# Shaping a minibinder against a hemolysin homologue

The target, a hemolysin protein homologue from Bdellovibrionota (possibly a single domain): MIMERPDFIQNCEDLRSTESFSYPGDNETFVTGAHLGEMLGLKKIAVNYHILQPGDRSSWPHAHKEQEEFIFVLEGTPQVWIDGKVFDLKSGDCVSLPAGTGHAHSVINNSEDEVKLMVIGQIEAPDDRIFYPLHPERNKECDEDGWFWKDHPKHKLGSHDGLPDKKRPK

The starting 70-residue minibinder: MVEEIQQRFEEELRELKDDLELLEKIYKLFPKNNGRGPRGDDGFFKLRYVKRKYRIARRRFYKFLRKFFI

Predicted structure:
Amino acid sequence: MIMERPDFIQNCEDLRSTESFSYPGDNETFVTGAHLGEMLGLKKIAVNYHILQPGDRSSWPHAHKEQEEFIFVLEGTPQVWIDGKVFDLKSGDCVSLPAGTGHAHSVINNSEDEVKLMVIGQIEAPDDRIFYPLHPERNKECDEDGWFWKDHPKHKLGSHDGLPDKKRPK
Amino acid sequence: MVEEIQQRFEEELRELKDDLELLEKIYKLFPKNNGRGPRGDDGFFKLRYVKRKYRIARRRFYKFLRKFFI
Repeated sequence: MIMERPDFIQNCEDLRSTESFSYPGDNETFVTGAHLGEMLGLKKIAVNYHILQPGDRSSWPHAHKEQEEFIFVLEGTPQVWIDGKVFDLKSGDCVSLPAGTGHAHSVINNSEDEVKLMVIGQIEAPDDRIFYPLHPERNKECDEDGWFWKDHPKHKLGSHDGLPDKKRPK
Repeated sequence: MVEEIQQRFEEELRELKDDLELLEKIYKLFPKNNGRGPRGDDGFFKLRYVKRKYRIARRRFYKFLRKFFI
């Protein structure tokens, strides 16, 4: 006999959905998963369960001025893209992204299995700014909207295009 | 209870995306001339109004996405 748990105790797999994100005007689909912090009532800490299908990536590469981010690999063998270079990850690896460092990042799944991540950070950074090193049109939109990080730190950008292998044109 | 929260979340995301896509389609219907519409200054004001609405919808959609570090 299983005792019912209070609503604030949940398994992230029970909460996952197949709904994915796309940037406006773009066909690429990104993560699925569950937005645990919001769904479970957290107001200061954001906790997101992200699932990357084979051939997906977590986002367009980006950096935040004010918002801190922490990525924990729960399952799988993704790569993390940092400033144009890629680094292999495995279960238990963490990526720390303090506010203001300007290290643009994205997680890429070139494996044949789902990658599962826990992404943790601040819910609110009201004066936050964003920089997309590989998407100048998005930076222009951010500038129009007042959230472009104009004085972002200048890191040397490596040659990696930020794309999963399956999404790279031949 | 959790299913209801998840369903409302997915509905909000879908509504924000649909609003933004609709306004983008409307915005693209305006000609890209000297800023005048089919009836002179009225068309110009309509283009600026639609552009403003599109930018508001864009801000709302991306503000929602920022909860997920995208």

The binder's first helix runs past target Leu15, Met39, His35 and the Phe21–Pro24 loop. Its second meets that loop, Trp147 and an acidic patch of Glu141, Glu144 and Asp145. All structures and binding outcomes here are computed, and none is measured.

## The helices and the tail

Lysine in place of Ile5, with arginine in place of Glu24, comes out ahead in the prediction and is kept. Lys5 still lies against target Met39, and Arg24 only grazes the target. Binder Glu21 gains contacts with target Pro24 and Gly25, so the benefit may be indirect.

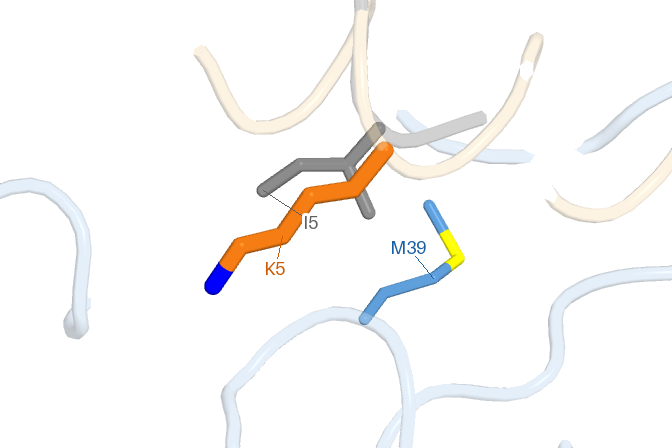
Lysine in place of Ile5 beside target Met39, with the old side chain gray, the new one orange and the target blue. Here and below, any dashes link polar atoms that lie close in one sampled model; some don't hold up in repeat predictions, and the text doesn't count them.

With methionine in place of Arg58 and tryptophan in place of Ile70, the model finds binding far less likely and cannot place the binder reliably. Losing Arg58's salt bridges to the acidic patch is a plausible cause, as is extra bulk at the tail.

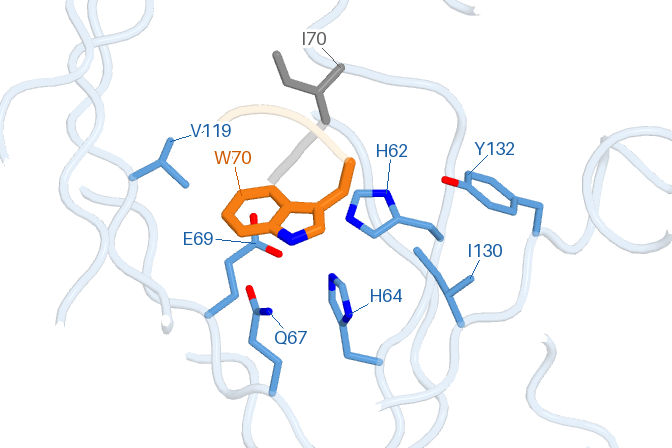
Tryptophan in place of Ile70, near target His62, Gln67 and Tyr132.

A variant with tyrosine in place of Phe9 and Arg66, proline in place of Arg55 and isoleucine in place of Leu65 falls far behind in the prediction. No dependable complex emerges. Proline may disrupt the second helix, where Leu65 and Arg66 otherwise meet target Phe21 and Trp147.

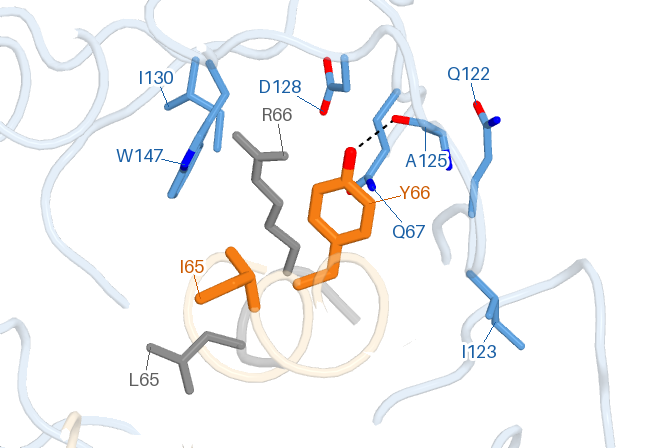
Tyrosine in place of Arg66 and isoleucine in place of Leu65, near target Ile130 and Trp147.

Methionine in place of Gln6 and Arg58, threonine in place of Glu21 and serine in place of Arg55 make predicted binding much less likely. The binder's position is uncertain, but the mutations remove side chains that bond to the acidic patch and the backbone of target Leu15 and Gly25.

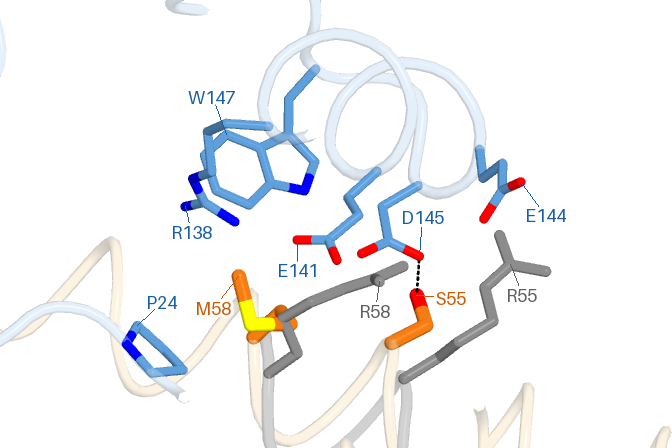
Methionine in place of Arg58 and serine in place of Arg55, near target Glu141, Glu144 and Asp145.

Tyrosine in place of Phe9 and phenylalanine in place of Tyr62 leave the prediction about level and are not kept. Tyr9 adds a hydrogen bond to target His35, while Phe62 retains the packing against target Tyr23, Pro24, Arg138 and Trp147. Neither hydroxyl seems decisive, unless their effects cancel.

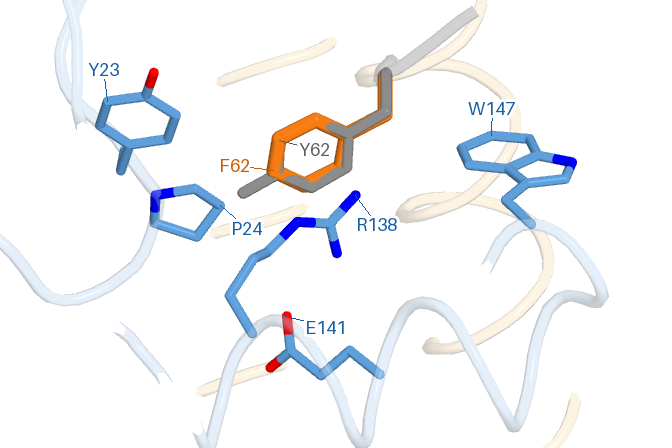
Phenylalanine in place of Tyr62, among target Tyr23, Pro24, Arg138 and Trp147.

Isoleucine in place of Val2, alanine in place of Arg55 and lysine in place of Ile70 roughly tie with the best design so far and are set aside. The tail leaves target Phe21 and Val31 for His62, Glu69 and Gln122. Any benefit may be offset by reduced contact with the acidic patch.

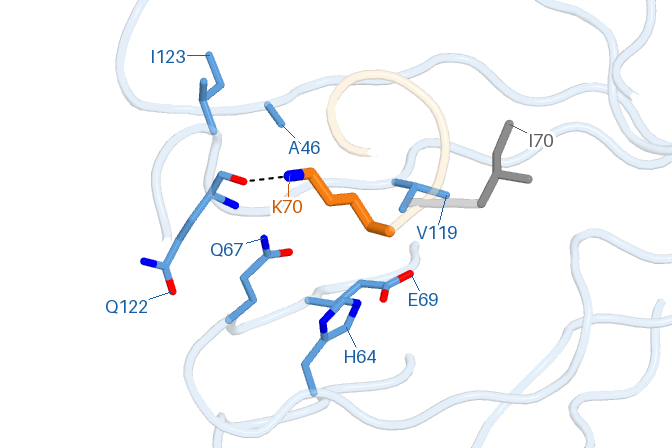
Lysine in place of Ile70 near target Glu69 and Gln122, with the old binder overlaid on the new pose.

Arginine in place of Lys17 and Ile70, with tyrosine in place of Phe61, is more likely to bind, by the model, and carries forward. Arg17 pairs with target Glu19, Tyr61 bonds to the backbone of target Ser22, and Arg70 hydrogen-bonds to target His62, Gln67 and Gln122. These polar partners plausibly suit the new donors, though no mutation earns sole credit.

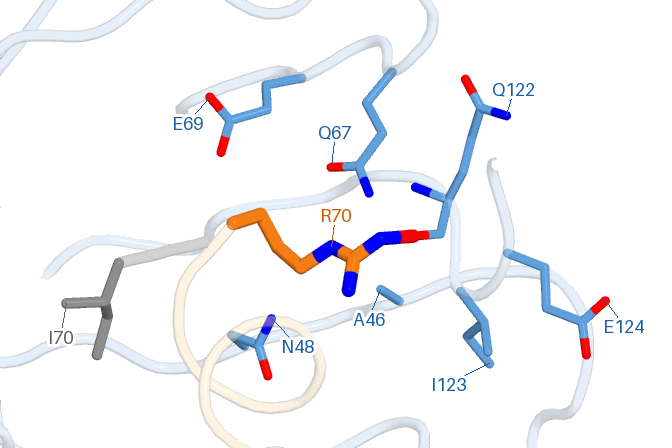
Arginine in place of Ile70 near target Gln67, Glu69 and Gln122, with the old binder overlaid on the new pose.

## The target's Phe21 loop and its surroundings

Phenylalanine in place of Glu10, isoleucine in place of Leu20 and tyrosine in place of Phe69 barely move the prediction and are dropped. Tyr69 gains a hydrogen bond to the backbone of target Phe21. Perhaps balancing this, Phe10 cannot hydrogen-bond to target Ser17, and Ile20 hardly reaches target Pro24.

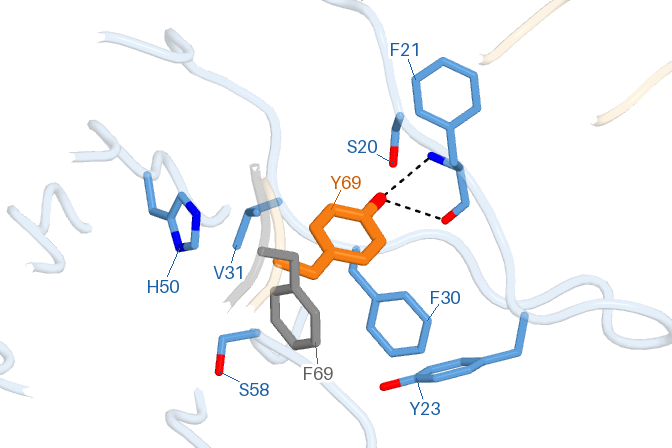
Tyrosine in place of Phe69, beside target Phe21, Phe30 and Val31.

Histidine in place of both Arg14 and Arg59 comes out behind in the prediction. Shorter and mostly neutral, it turns Arg14's salt bridge with target Glu19 into a hydrogen bond and loses most of Arg59's contact with target Asp145 and Trp147.

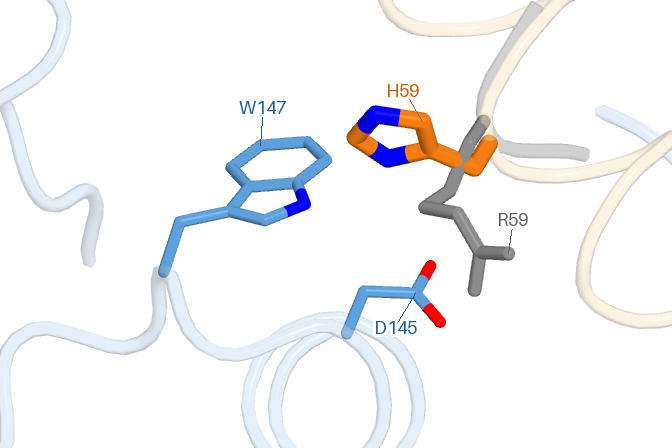
Histidine in place of Arg59, beside target Asp145 and Trp147.

Pairing histidine in place of Arg14 with aspartate in place of Glu21 also trails in the model. The salt bridge to target Glu19 goes again, and Asp21 appears too short to hold target Pro24 and Gly25.

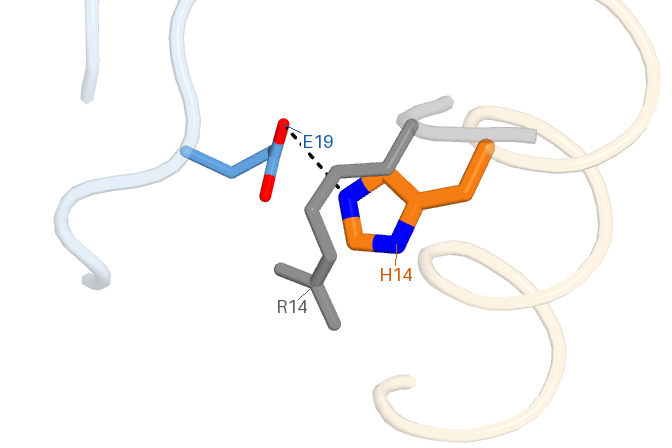
Histidine in place of Arg14, facing target Glu19.

The next variant has tryptophan in place of Val2, methionine in place of Glu21, lysine in place of Arg58 and histidine in place of Arg70. It lands far behind in the prediction. Lys58 bridges to target Glu141 but misses Glu144 and Asp145, suggesting that arginine's broad charged tip matters. Met21 makes no lasting contact, and His70 gives up target Gln122 for other partners.

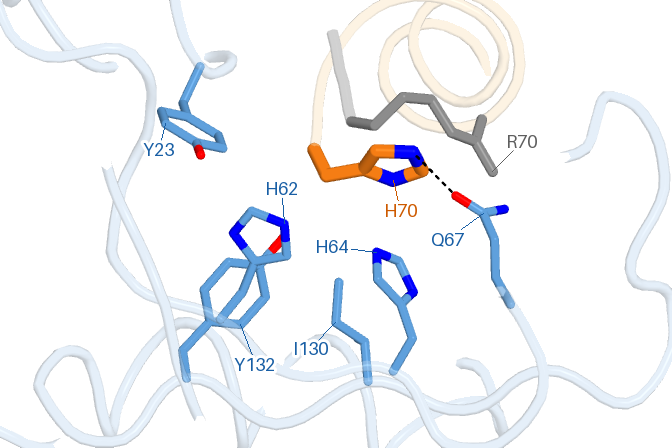
Histidine in place of Arg70 near target His62, His64 and Gln67, with the old binder overlaid on the new pose.

## The target's His35 region and adjoining loop

Leucine in place of Lys5, histidine in place of Arg59, tryptophan in place of Phe68 and isoleucine in place of Phe69 make binding far less likely, by the model. Trp68 spreads across target Val31–His35, Asn48 and His50. That apparently fails to compensate for Leu5 losing the bond to target Met39 and His59 withdrawing from target Trp147, while Ile69 leaves target Phe21 and Val31.

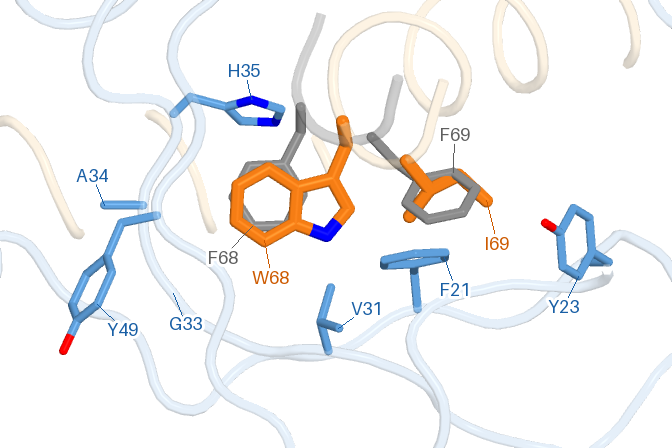
Tryptophan in place of Phe68 and isoleucine in place of Phe69, near target Phe21, Val31 and His35.

With proline in place of Val2, tyrosine in place of Phe9 and Phe69, and methionine in place of Phe68, the design falls behind in the prediction. Pro2 leaves target Leu15, and Tyr9 shifts from target His35 to Glu38. New hydrogen bonds also form, so the contacts offer no clear explanation.

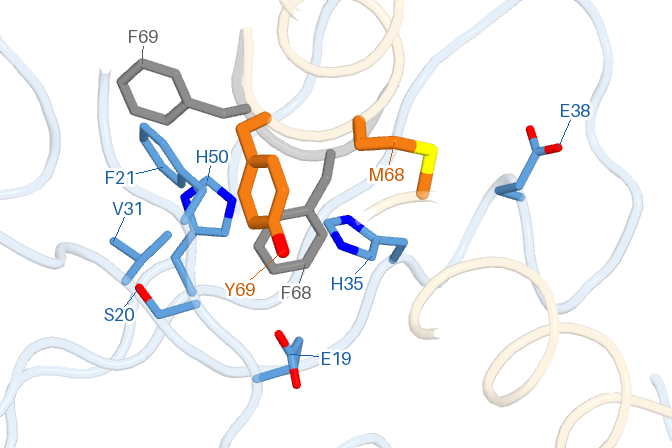
Tyrosine in place of Phe69 and methionine in place of Phe68, near target Phe21, Val31 and His35.

Aspartate in place of both Phe9 and Glu21 lowers the modelled likelihood of binding. Asp9 hydrogen-bonds to target His35 but brings negative charge near target Glu38, which may be unfavorable. Asp21 again loses hold of the loop.

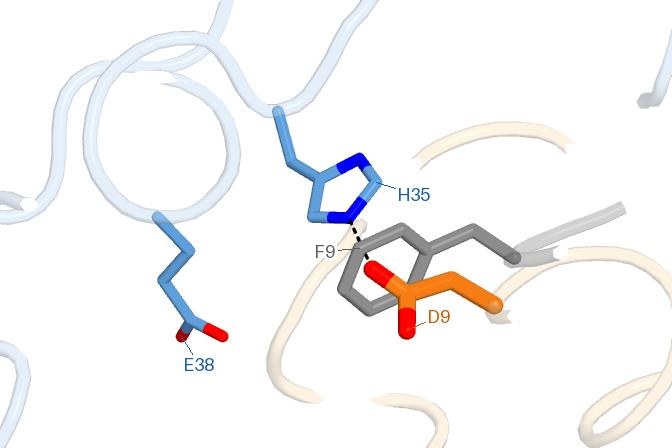
Aspartate in place of Phe9, beside target His35 and Glu38.

Phenylalanine in place of Leu65 and tyrosine in place of Phe69 come out ahead in the prediction, giving the best design so far. Phe65 extends contact from target Phe21 to Ser22 and Tyr23, while Tyr69 adds hydrogen bonds to the backbone of target Phe21 and Val31. Together the rings seem to cover this loop more fully.

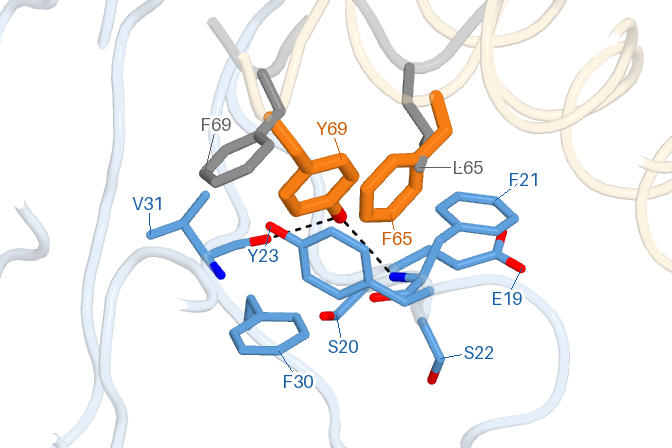
Tyrosine in place of Phe69 and phenylalanine in place of Leu65, along target Phe21, Tyr23 and Val31.

Tyrosine in place of Phe9, serine in place of Arg14, glutamate in place of Lys67 and leucine in place of Phe68 put the design far behind, with no trustworthy predicted complex. Possible causes include losing the salt bridges to target Glu19 and Glu38, and removing the ring that covers target Val31–His35.

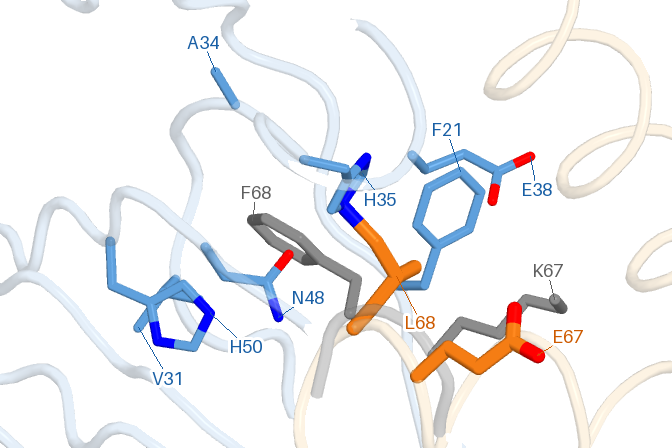
Leucine in place of Phe68 and glutamate in place of Lys67, near target His35, Glu38 and Asn48.

## Around target Leu15 and Trp147

Leucine in place of Glu3, histidine in place of Glu10 and Lys51, and methionine in place of Tyr62 raise the predicted likelihood of binding, and all are kept. Leu3 settles against target Leu15, and His10 removes a likely repulsion with target Glu19. Met62 preserves tyrosine's packing without its bond to target Tyr132, while His51 only brushes target Glu144. Their contributions cannot be separated.

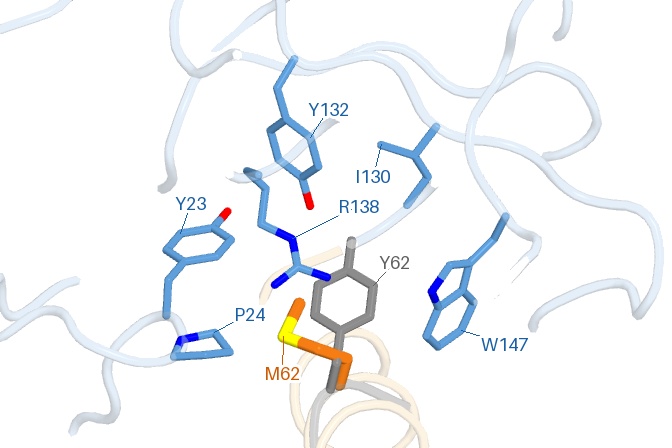
Methionine in place of Tyr62, among target Tyr23, Pro24, Arg138 and Trp147.

Leucine in place of Gln6, with glycine in place of Asp41, comes out behind in the model. Leu6 still touches target Met39 but cannot bond to the backbone of target Leu15. Binder position 41 has no lasting target contact either way, though glycine could loosen its helix.

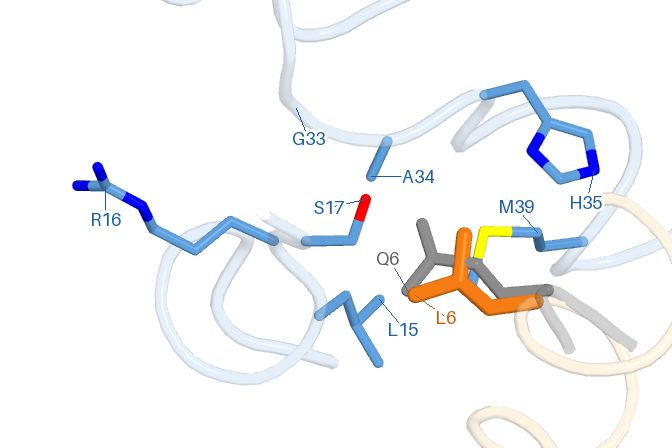
Leucine in place of Gln6, near target Leu15, His35 and Met39.

## The whole interface

The best design overall is the variant that adds Leu3, His10, His51 and Met62 to the retained Lys5, Arg17, Arg24, Tyr61, Phe65, Tyr69 and Arg70. It comes out far ahead of the start in the prediction, with a confidently modelled interface.

Its sequence: MVLEKQQRFHEELRELRDDLELLRKIYKLFPKNNGRGPRGDDGFFKLRYVHRKYRIARRRYMKFFRKFYR

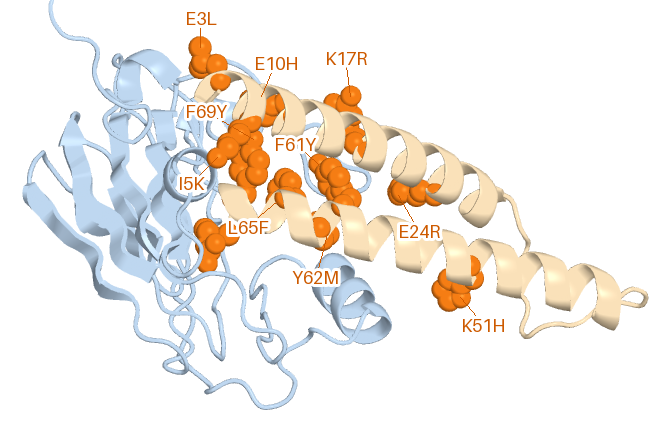
The final complex, with the target pale blue, the binder pale orange and side chains that differ from the start as orange spheres.

The predictions favor long, positive side chains opposite the target's acids: binder Arg58 and Arg59 at the acidic patch, Arg14 at target Glu19, and Lys67 at target Glu38. They favor aromatic rings at binder positions 61, 65, 68 and 69, with tyrosines at 61 and 69 bonding to the target's backbone. Binder Gln6, Glu21 and Arg70 supply further hydrogen bonds, Leu3 adds hydrophobic contact, and position 62 appears to accept either a ring or methionine.

The model disfavors variants that replace Arg58, Arg14 or Phe68, shorten Glu21 or Arg59, or put proline or glycine into a helix. Because mutations arrive in groups, each of these preferences remains an inference.